# Shaping a nanobody interface with a Bacteroidota polymerase

## The starting design

The starting design is a 113-residue nanobody modelled against an RNA-directed DNA polymerase from Bacteroidota.

Target sequence: MIAIVVAARNLSDACKKVVRNKGSAGIDGMATRELKTFIDAHRSKVVHQLISKNYRSQAIKGVEIPKSNGKTRLLGVPTVVDRWFQQAVSQQLVIHFELDFESESYGFRPRKNLQLAVLKSQGYINDGYQDLIERDLKSFFDEVQHYKLLQLIYNKVKCRTTLWLIRKWLRAPIVKNGRFCKRRKGLPQGSPLSPLLSNIMLDQLDKHLKSRGFRFIRYADDFSIYAKSKAAARAIGNEVYLFLKDKLDLPINPSKEWYPQTFYIQGVGL

Starting nanobody: DVQLVESGGGLVQPGGSLRLSCAASESIERSQMLAWYRQGPGEQRELVAVINKKRYTGYADSVKGRFTISRDNAKNMVYLLMSNLRPEDTAVYYCNRTLFSPWGQGTQVTVSS

In silico complex, binder last:
Amino acid sequence: MIAIVVAARNLSDACKKVVRNKGSAGIDGMATRELKTFIDAHRSKVVHQLISKNYRSQAIKGVEIPKSNGKTRLLGVPTVVDRWFQQAVSQQLVIHFELDFESESYGFRPRKNLQLAVLKSQGYINDGYQDLIERDLKSFFDEVQHYKLLQLIYNKVKCRTTLWLIRKWLRAPIVKNGRFCKRRKGLPQGSPLSPLLSNIMLDQLDKHLKSRGFRFIRYADDFSIYAKSKAAARAIGNEVYLFLKDKLDLPINPSKEWYPQTFYIQGVGL
Amino acid sequence: DVQLVESGGGLVQPGGSLRLSCAASESIERSQMLAWYRQGPGEQRELVAVINKKRYTGYADSVKGRFTISRDNAKNMVYLLMSNLRPEDTAVYYCNRTLFSPWGQGTQVTVSS
């Protein structure tokens, strides 16, 4: 896998995507517009470092972004060079997972979008599944267990060099207020690889829901499950809570931060 | 039930712009999906645009690149900015919680020379 990741076409495509995204600089201050010049000068050297496991990923720049409720969200911004290689890995890694992902997942996927997710939801409602649990996984990105995620990747992709890189990026410290903070779990929100990695982990939830015959949609870390009664919706919600806790090892506090948000509303005017 | 009241429609020339507003009777901060629909003469109601709690958006192909959905949780408002309007955009426009709220009266948009 690593040979295809560092192939000239894949690295060129990754460069174009990083530059188009116009993201801010990481801790080294390099702007996205400087990436092409860096590649022209250093490509052979950094590719050799990557293949020989001598590549040194840098810390992630922590940036707080305002939310609508007056709180902040922590964005993790890797260096532009780290984003370039993460994008290159993502482009090849997705090939191994996309066909295996459940069709009910609509976030961070080619040719899937929120419009299609809502159209599917309306289909469930029209079929009489009008009692639902609607939740966002508020702590998911912070709580992903790295060893579980790496095992899921290894089961599909037996490339030790690629897994070594992914592990380096997962473990990279974050710099916040001039201080280095270790990251023992979670996915940095701002890394090009994190959307795919989130879907790899949450596909385990999707497969469980599918095997149970539940009607659901998922968009990134937000999901909705559709049932024919309030009692069924509540029972499904309890089952999903236990699955997240016991199978995904998410340290969910059942008292305050994890409640099923249920809308028990009949559809009107279809 | 959350009541949603649409406004901002009117008569506009082809190529013109309008901004539709949707006022909610209760907080929309926890509403996962908010959407605009439209219904033309003799047609079924169709989904036009959707926005989720994290402000990801989706659009029907017929309006993509011309319409922009947004939400203001502090004001309990949902907006649809429509630009480069065409006669086929003529419809009554409705705001809804993706079928989990009652339909309002809607707001008429007419695109005609």

All structures and effects on binding here are computed, not measured, and reflect how a prediction rates the interface. Numbering is sequential along each chain, with no antibody scheme, and residues belong to the nanobody unless marked as the target's.

M33, V50, N52 and framework residues Y37 and L47 lie along a target helix bearing L114, Q115, V118 and Q122. In CDR1, Q32 hydrogen-bonds to target D222. In CDR2, K53 and K54 form salt bridges with the target's acidic patch of D136, D221 and D222. In CDR3, F100 rests against target L132 and I265.

## CDR3 and the contacts along the helix

The R97P/S101N mutant scores below the starting design. Position 97 still only grazes target F263, and N101 brushes target Y264 and Q266. The nanobody shifts and Q32 loses its bond to target D222, possibly because proline constrains the base of CDR3.

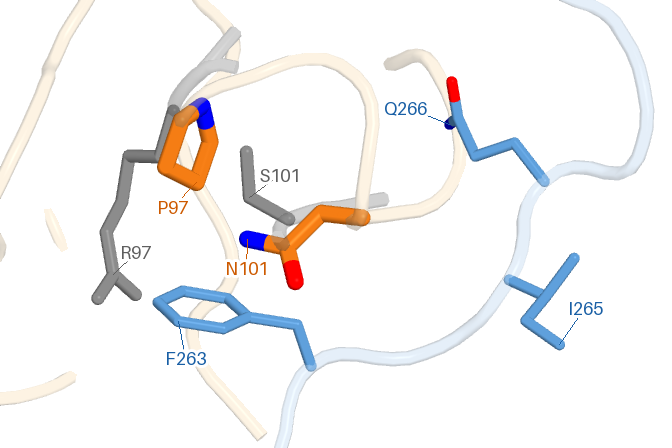
R97P and S101N near target F263, I265 and Q266, with old side chains gray, new ones orange and target residues blue. These views use one predicted model apiece and draw its polar contacts as dashes; the text goes by what most predictions agree on, which may be fewer bonds.

N52Y with R97Y gives a large predicted loss. Y52 adds contacts with target Y219, D222 and S224, while Y97 finds no stable partner. The pose moves, again parting Q32 from target D222, so the bulky rings may disturb more than they add.

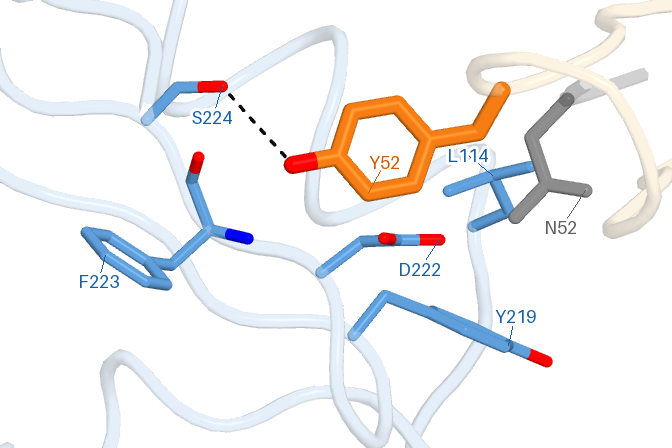
N52Y beside target L114, Y219, D222 and S224.

Predicted affinity is higher with G58D and F100G, and this mutant becomes the current lead. Where glycine made little contact, D58 hydrogen-bonds to the backbone of target L114 and Q115. Aspartate suits the start of a helix, where backbone amides lack partners. G100 trades the ring's packing for a backbone hydrogen bond with target Y264. Either replacement could account for the gain.

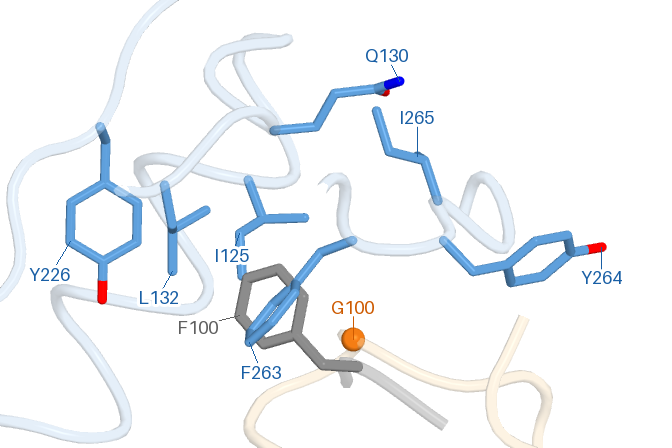
F100G among target L132, F263, Y264 and I265.

V50I plus Y56R scores far below the current lead. I50 keeps valine's helix contacts and adds target Q115. R56 gains a salt bridge to target D221 but gives up tyrosine's contact with target F108, suggesting that a charge pair may not replace aromatic packing here.

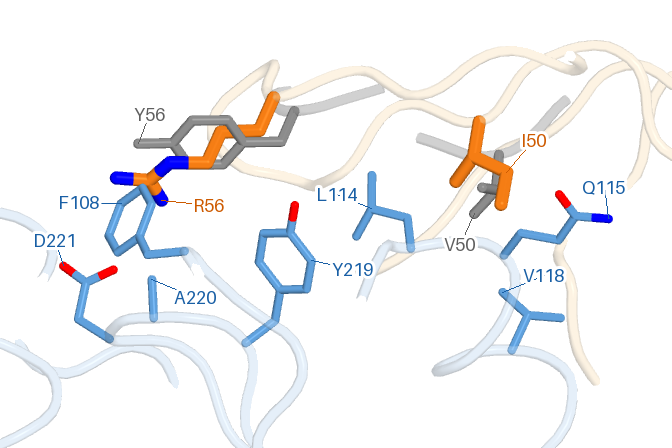
V50I and Y56R with target F108, L114, Q115, Y219 and D221.

Together, R30G and N52T are expected to hurt. T52 stays against target L114 and adds a hydrogen bond to target D222. G30 loses arginine's bond to the backbone of target Y259 and its contact with target Q261, the likelier cost.

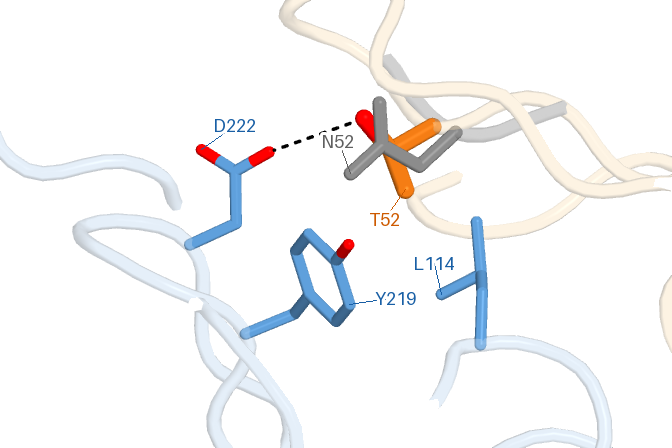
N52T near target L114, Y219 and D222.

## CDR3 and the target segment around F263

Predicted affinity is much lower for R97Q/S101G. In the current lead R97 lies against target F263, which Q97 hardly reaches. Position 101 makes only glancing contact either way, but glycine may loosen the loop. Q32 also loses its bonds to target E134 and R135.

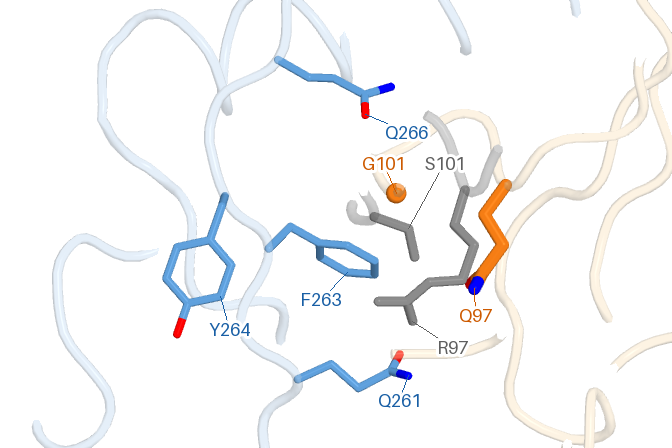
R97Q and S101G with target Q261, F263, Y264 and Q266.

T98H with S101Y brings a large predicted loss. H98 bonds to target E134, and Y101 meets target F263. However, threonine's contact with target V118 and bond to target S121 disappear, as does the bond from Y37 to target Q122. The new contacts apparently cannot make up for those lost on the helix.

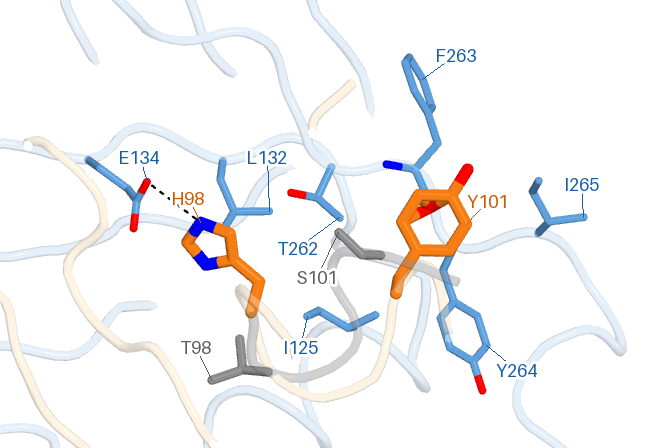
T98H and S101Y near target L132, E134 and F263.

The L99D/G100A mutant scores below the current lead. Both new residues settle against target F263, giving up leucine's contact with target Q122 and glycine's backbone bond to target Y264. Placing a carboxylate against a nonpolar ring may add to the cost.

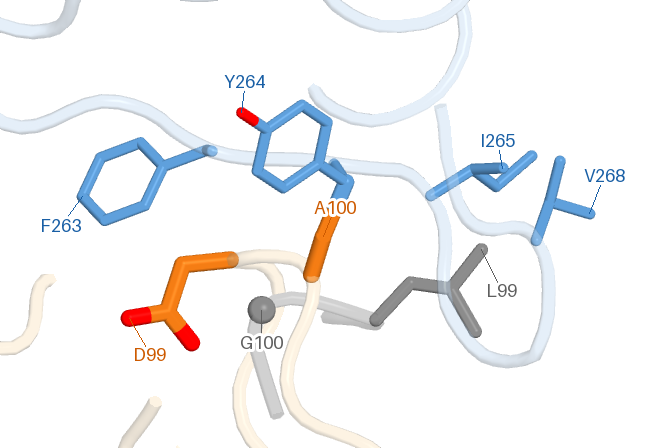
L99D and G100A near target F263, Y264 and I265, with the old binder laid onto the new pose.

Combining R97W and S101P lowers predicted affinity. Position 97 moves from target F263 to target Q261, and P101 reaches target L270. Q32 loses its bonds to target E134 and R135, so the effect may spread beyond CDR3.

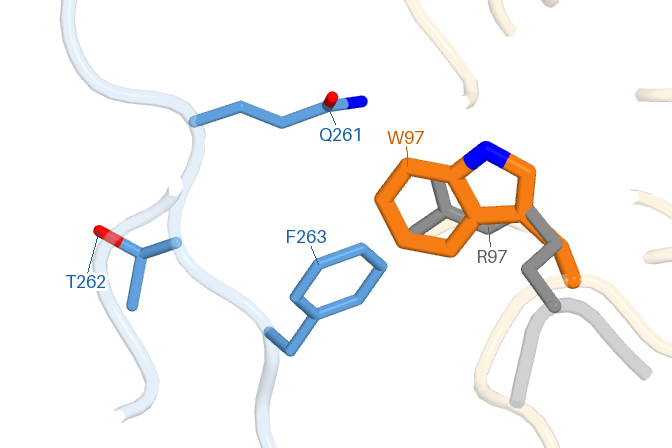
R97W beside target Q261, T262 and F263.

## The start of the helix and the acidic patch

D58E with R97E scores far below the current lead. The mutant cannot be placed reliably on the target, so there are no new contacts to explain the result. Glutamate may be too long for the bonds D58 makes, or the charge reversal at 97 may be responsible.

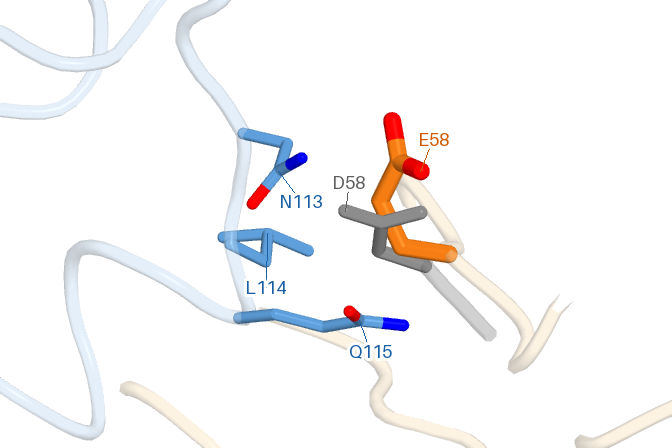
D58E with target N113, L114 and Q115.

The K53N/S101Q mutant shows a predicted loss. N53 gives up the salt bridge to target D136 and puts almost nothing in its place. Q101 gains a backbone bond to target Q266, but T98 separates from target S121. The lost contacts seem to outweigh the new one.

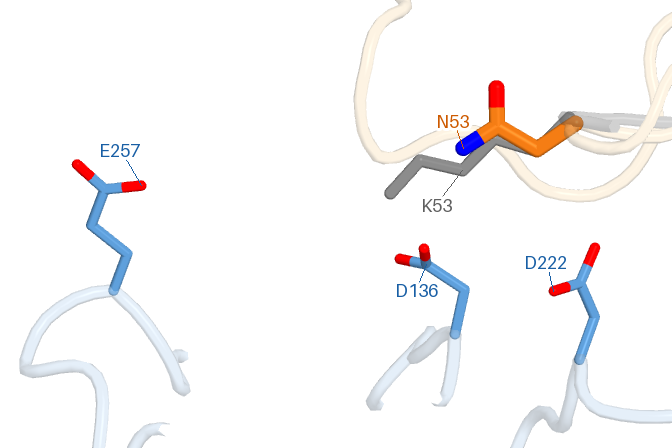
K53N near target D136, D222 and E257.

Q32M with N52T yields a predicted gain, and both replacements enter the current lead. M32 keeps the backbone bond to target E134 and spreads over target I217 to Y219 and D222 to S224, a strand surface that a flexible, nonpolar chain can follow. T52 touches target L114, as asparagine does. Since N52T also appears in a losing mutant, M32 is the more plausible contributor, although it is never tested alone.

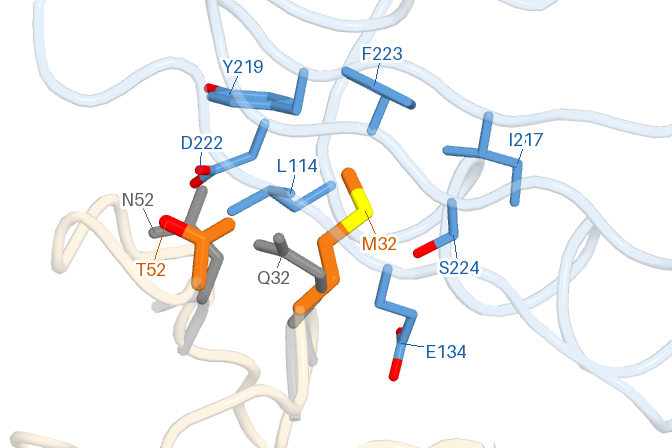
Q32M and N52T among target L114, E134, I217, Y219, D222 and S224.

Predicted affinity is lower with D58Q and G100D. Q58 still bonds to the backbone at the start of the helix, though without aspartate's charge. D100 loses the backbone bond to target Y264 and sits against target I125, probably a poor setting for an acid.

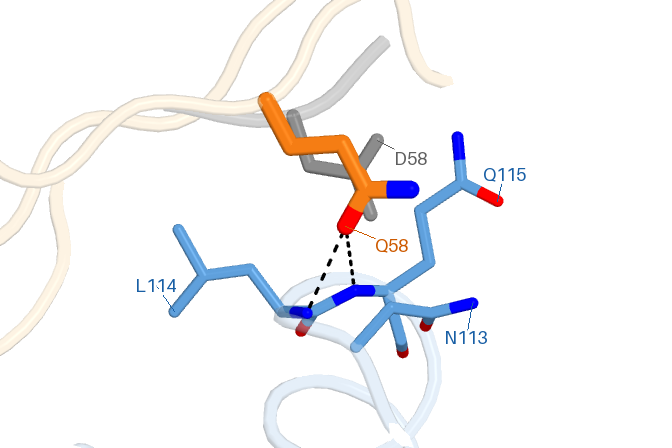
D58Q beside target N113, L114 and Q115.

## The strands around target E134 and D222

M33R paired with P102Y is expected to hurt. R33 forms a salt bridge with target E134 and bonds to target S224 and Y226, but abandons methionine's packing against target A117 and V118. Y102 loses proline's contact with target Y264. Here, new polar bonds appear not to repay lost packing.

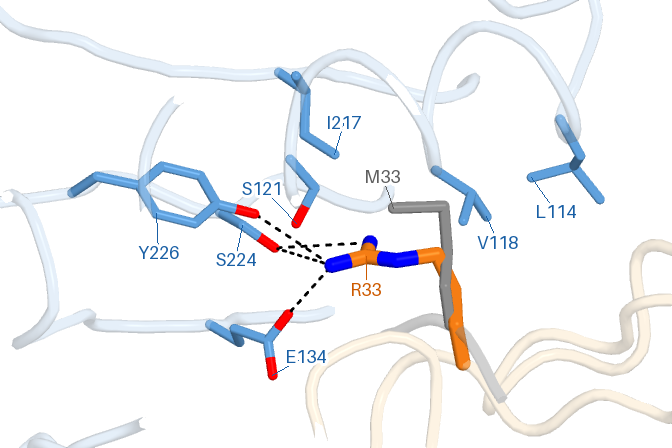
M33R among target V118, E134, S224 and Y226.

The Y59L/G100R mutant scores about level with the current lead and is not kept. Position 59 bonds to target Q115 through its backbone, which leucine preserves. R100 exchanges the bond to target Y264 for contact with target I125 and L132 and a salt bridge to target E134, perhaps an even trade.

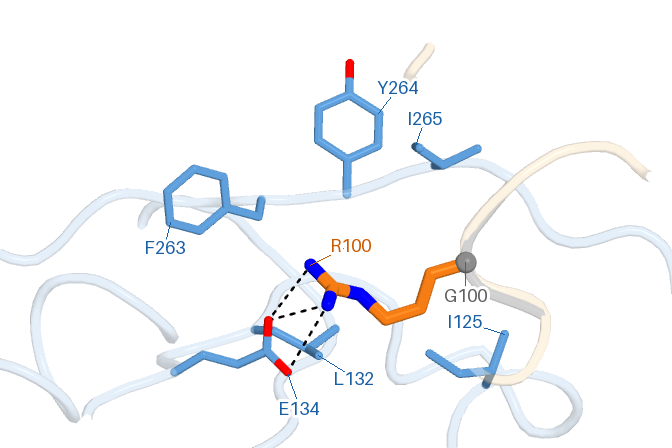
G100R near target I125, L132, E134 and Y264.

K53M with K54S scores above the current lead and replaces it. Both lysines' salt bridges vanish, but M53 lies along target E134, R135 and D136, while S54 keeps the backbone bond to target D222 and adds one from its side chain. Close fit may matter more here than charge pairing by long, mobile lysines. That would also agree with the loss for the mutant carrying the shorter N53, though none of these replacements is isolated.

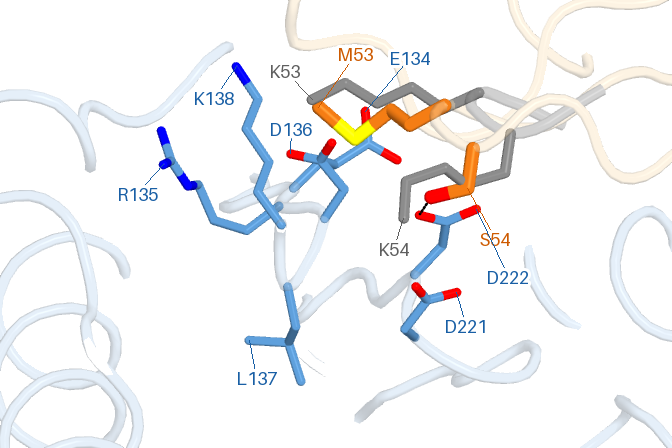
K53M and K54S with target E134, R135, D136, D221 and D222.

## The whole interface

The best design carries Q32M, N52T, K53M, K54S, G58D and F100G. Its predicted affinity is far higher than the starting design's, and its interface is modelled with confidence.

Final nanobody: DVQLVESGGGLVQPGGSLRLSCAASESIERSMMLAWYRQGPGEQRELVAVITMSRYTDYADSVKGRFTISRDNAKNMVYLLMSNLRPEDTAVYYCNRTLGSPWGQGTQVTVSS

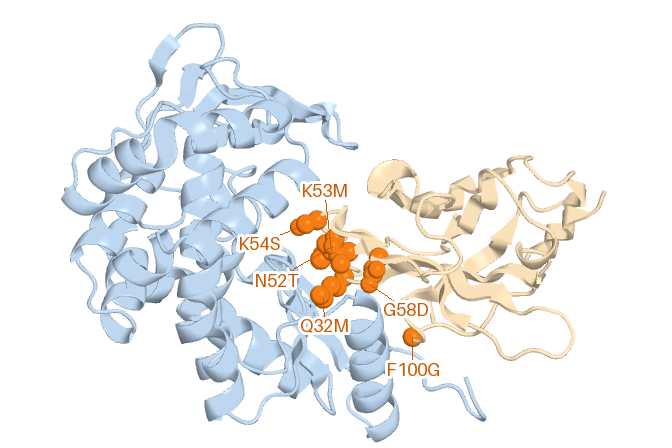
The final complex, with the target pale blue, the binder pale orange and side chains that differ from the start as orange spheres.

Because every mutant carries two replacements, preferences at single positions remain inferences. On the target helix, the predictions favor aspartate at 58 to bond at its start, nonpolar side chains at 33, 47 and 50, and compact threonines at 52 and 98. Over the strands and acidic patch, they favor flexible nonpolar chains at 32 and 53, a small hydrogen-bonding residue at 54 and an aromatic ring at 56. In CDR3, they favor R97 against target F263, P102 against target Y264, and backbone bonds from 99 to 101 with target Y264 and Q266. Glycine suits position 100, although arginine appears tolerated.

The predictions argue against replacing R97 or S101, since every mutant that does so scores lower. They also disfavor acidic residues at 97, 99 and 100, and giving up the packing at 33 or 56 for a salt bridge.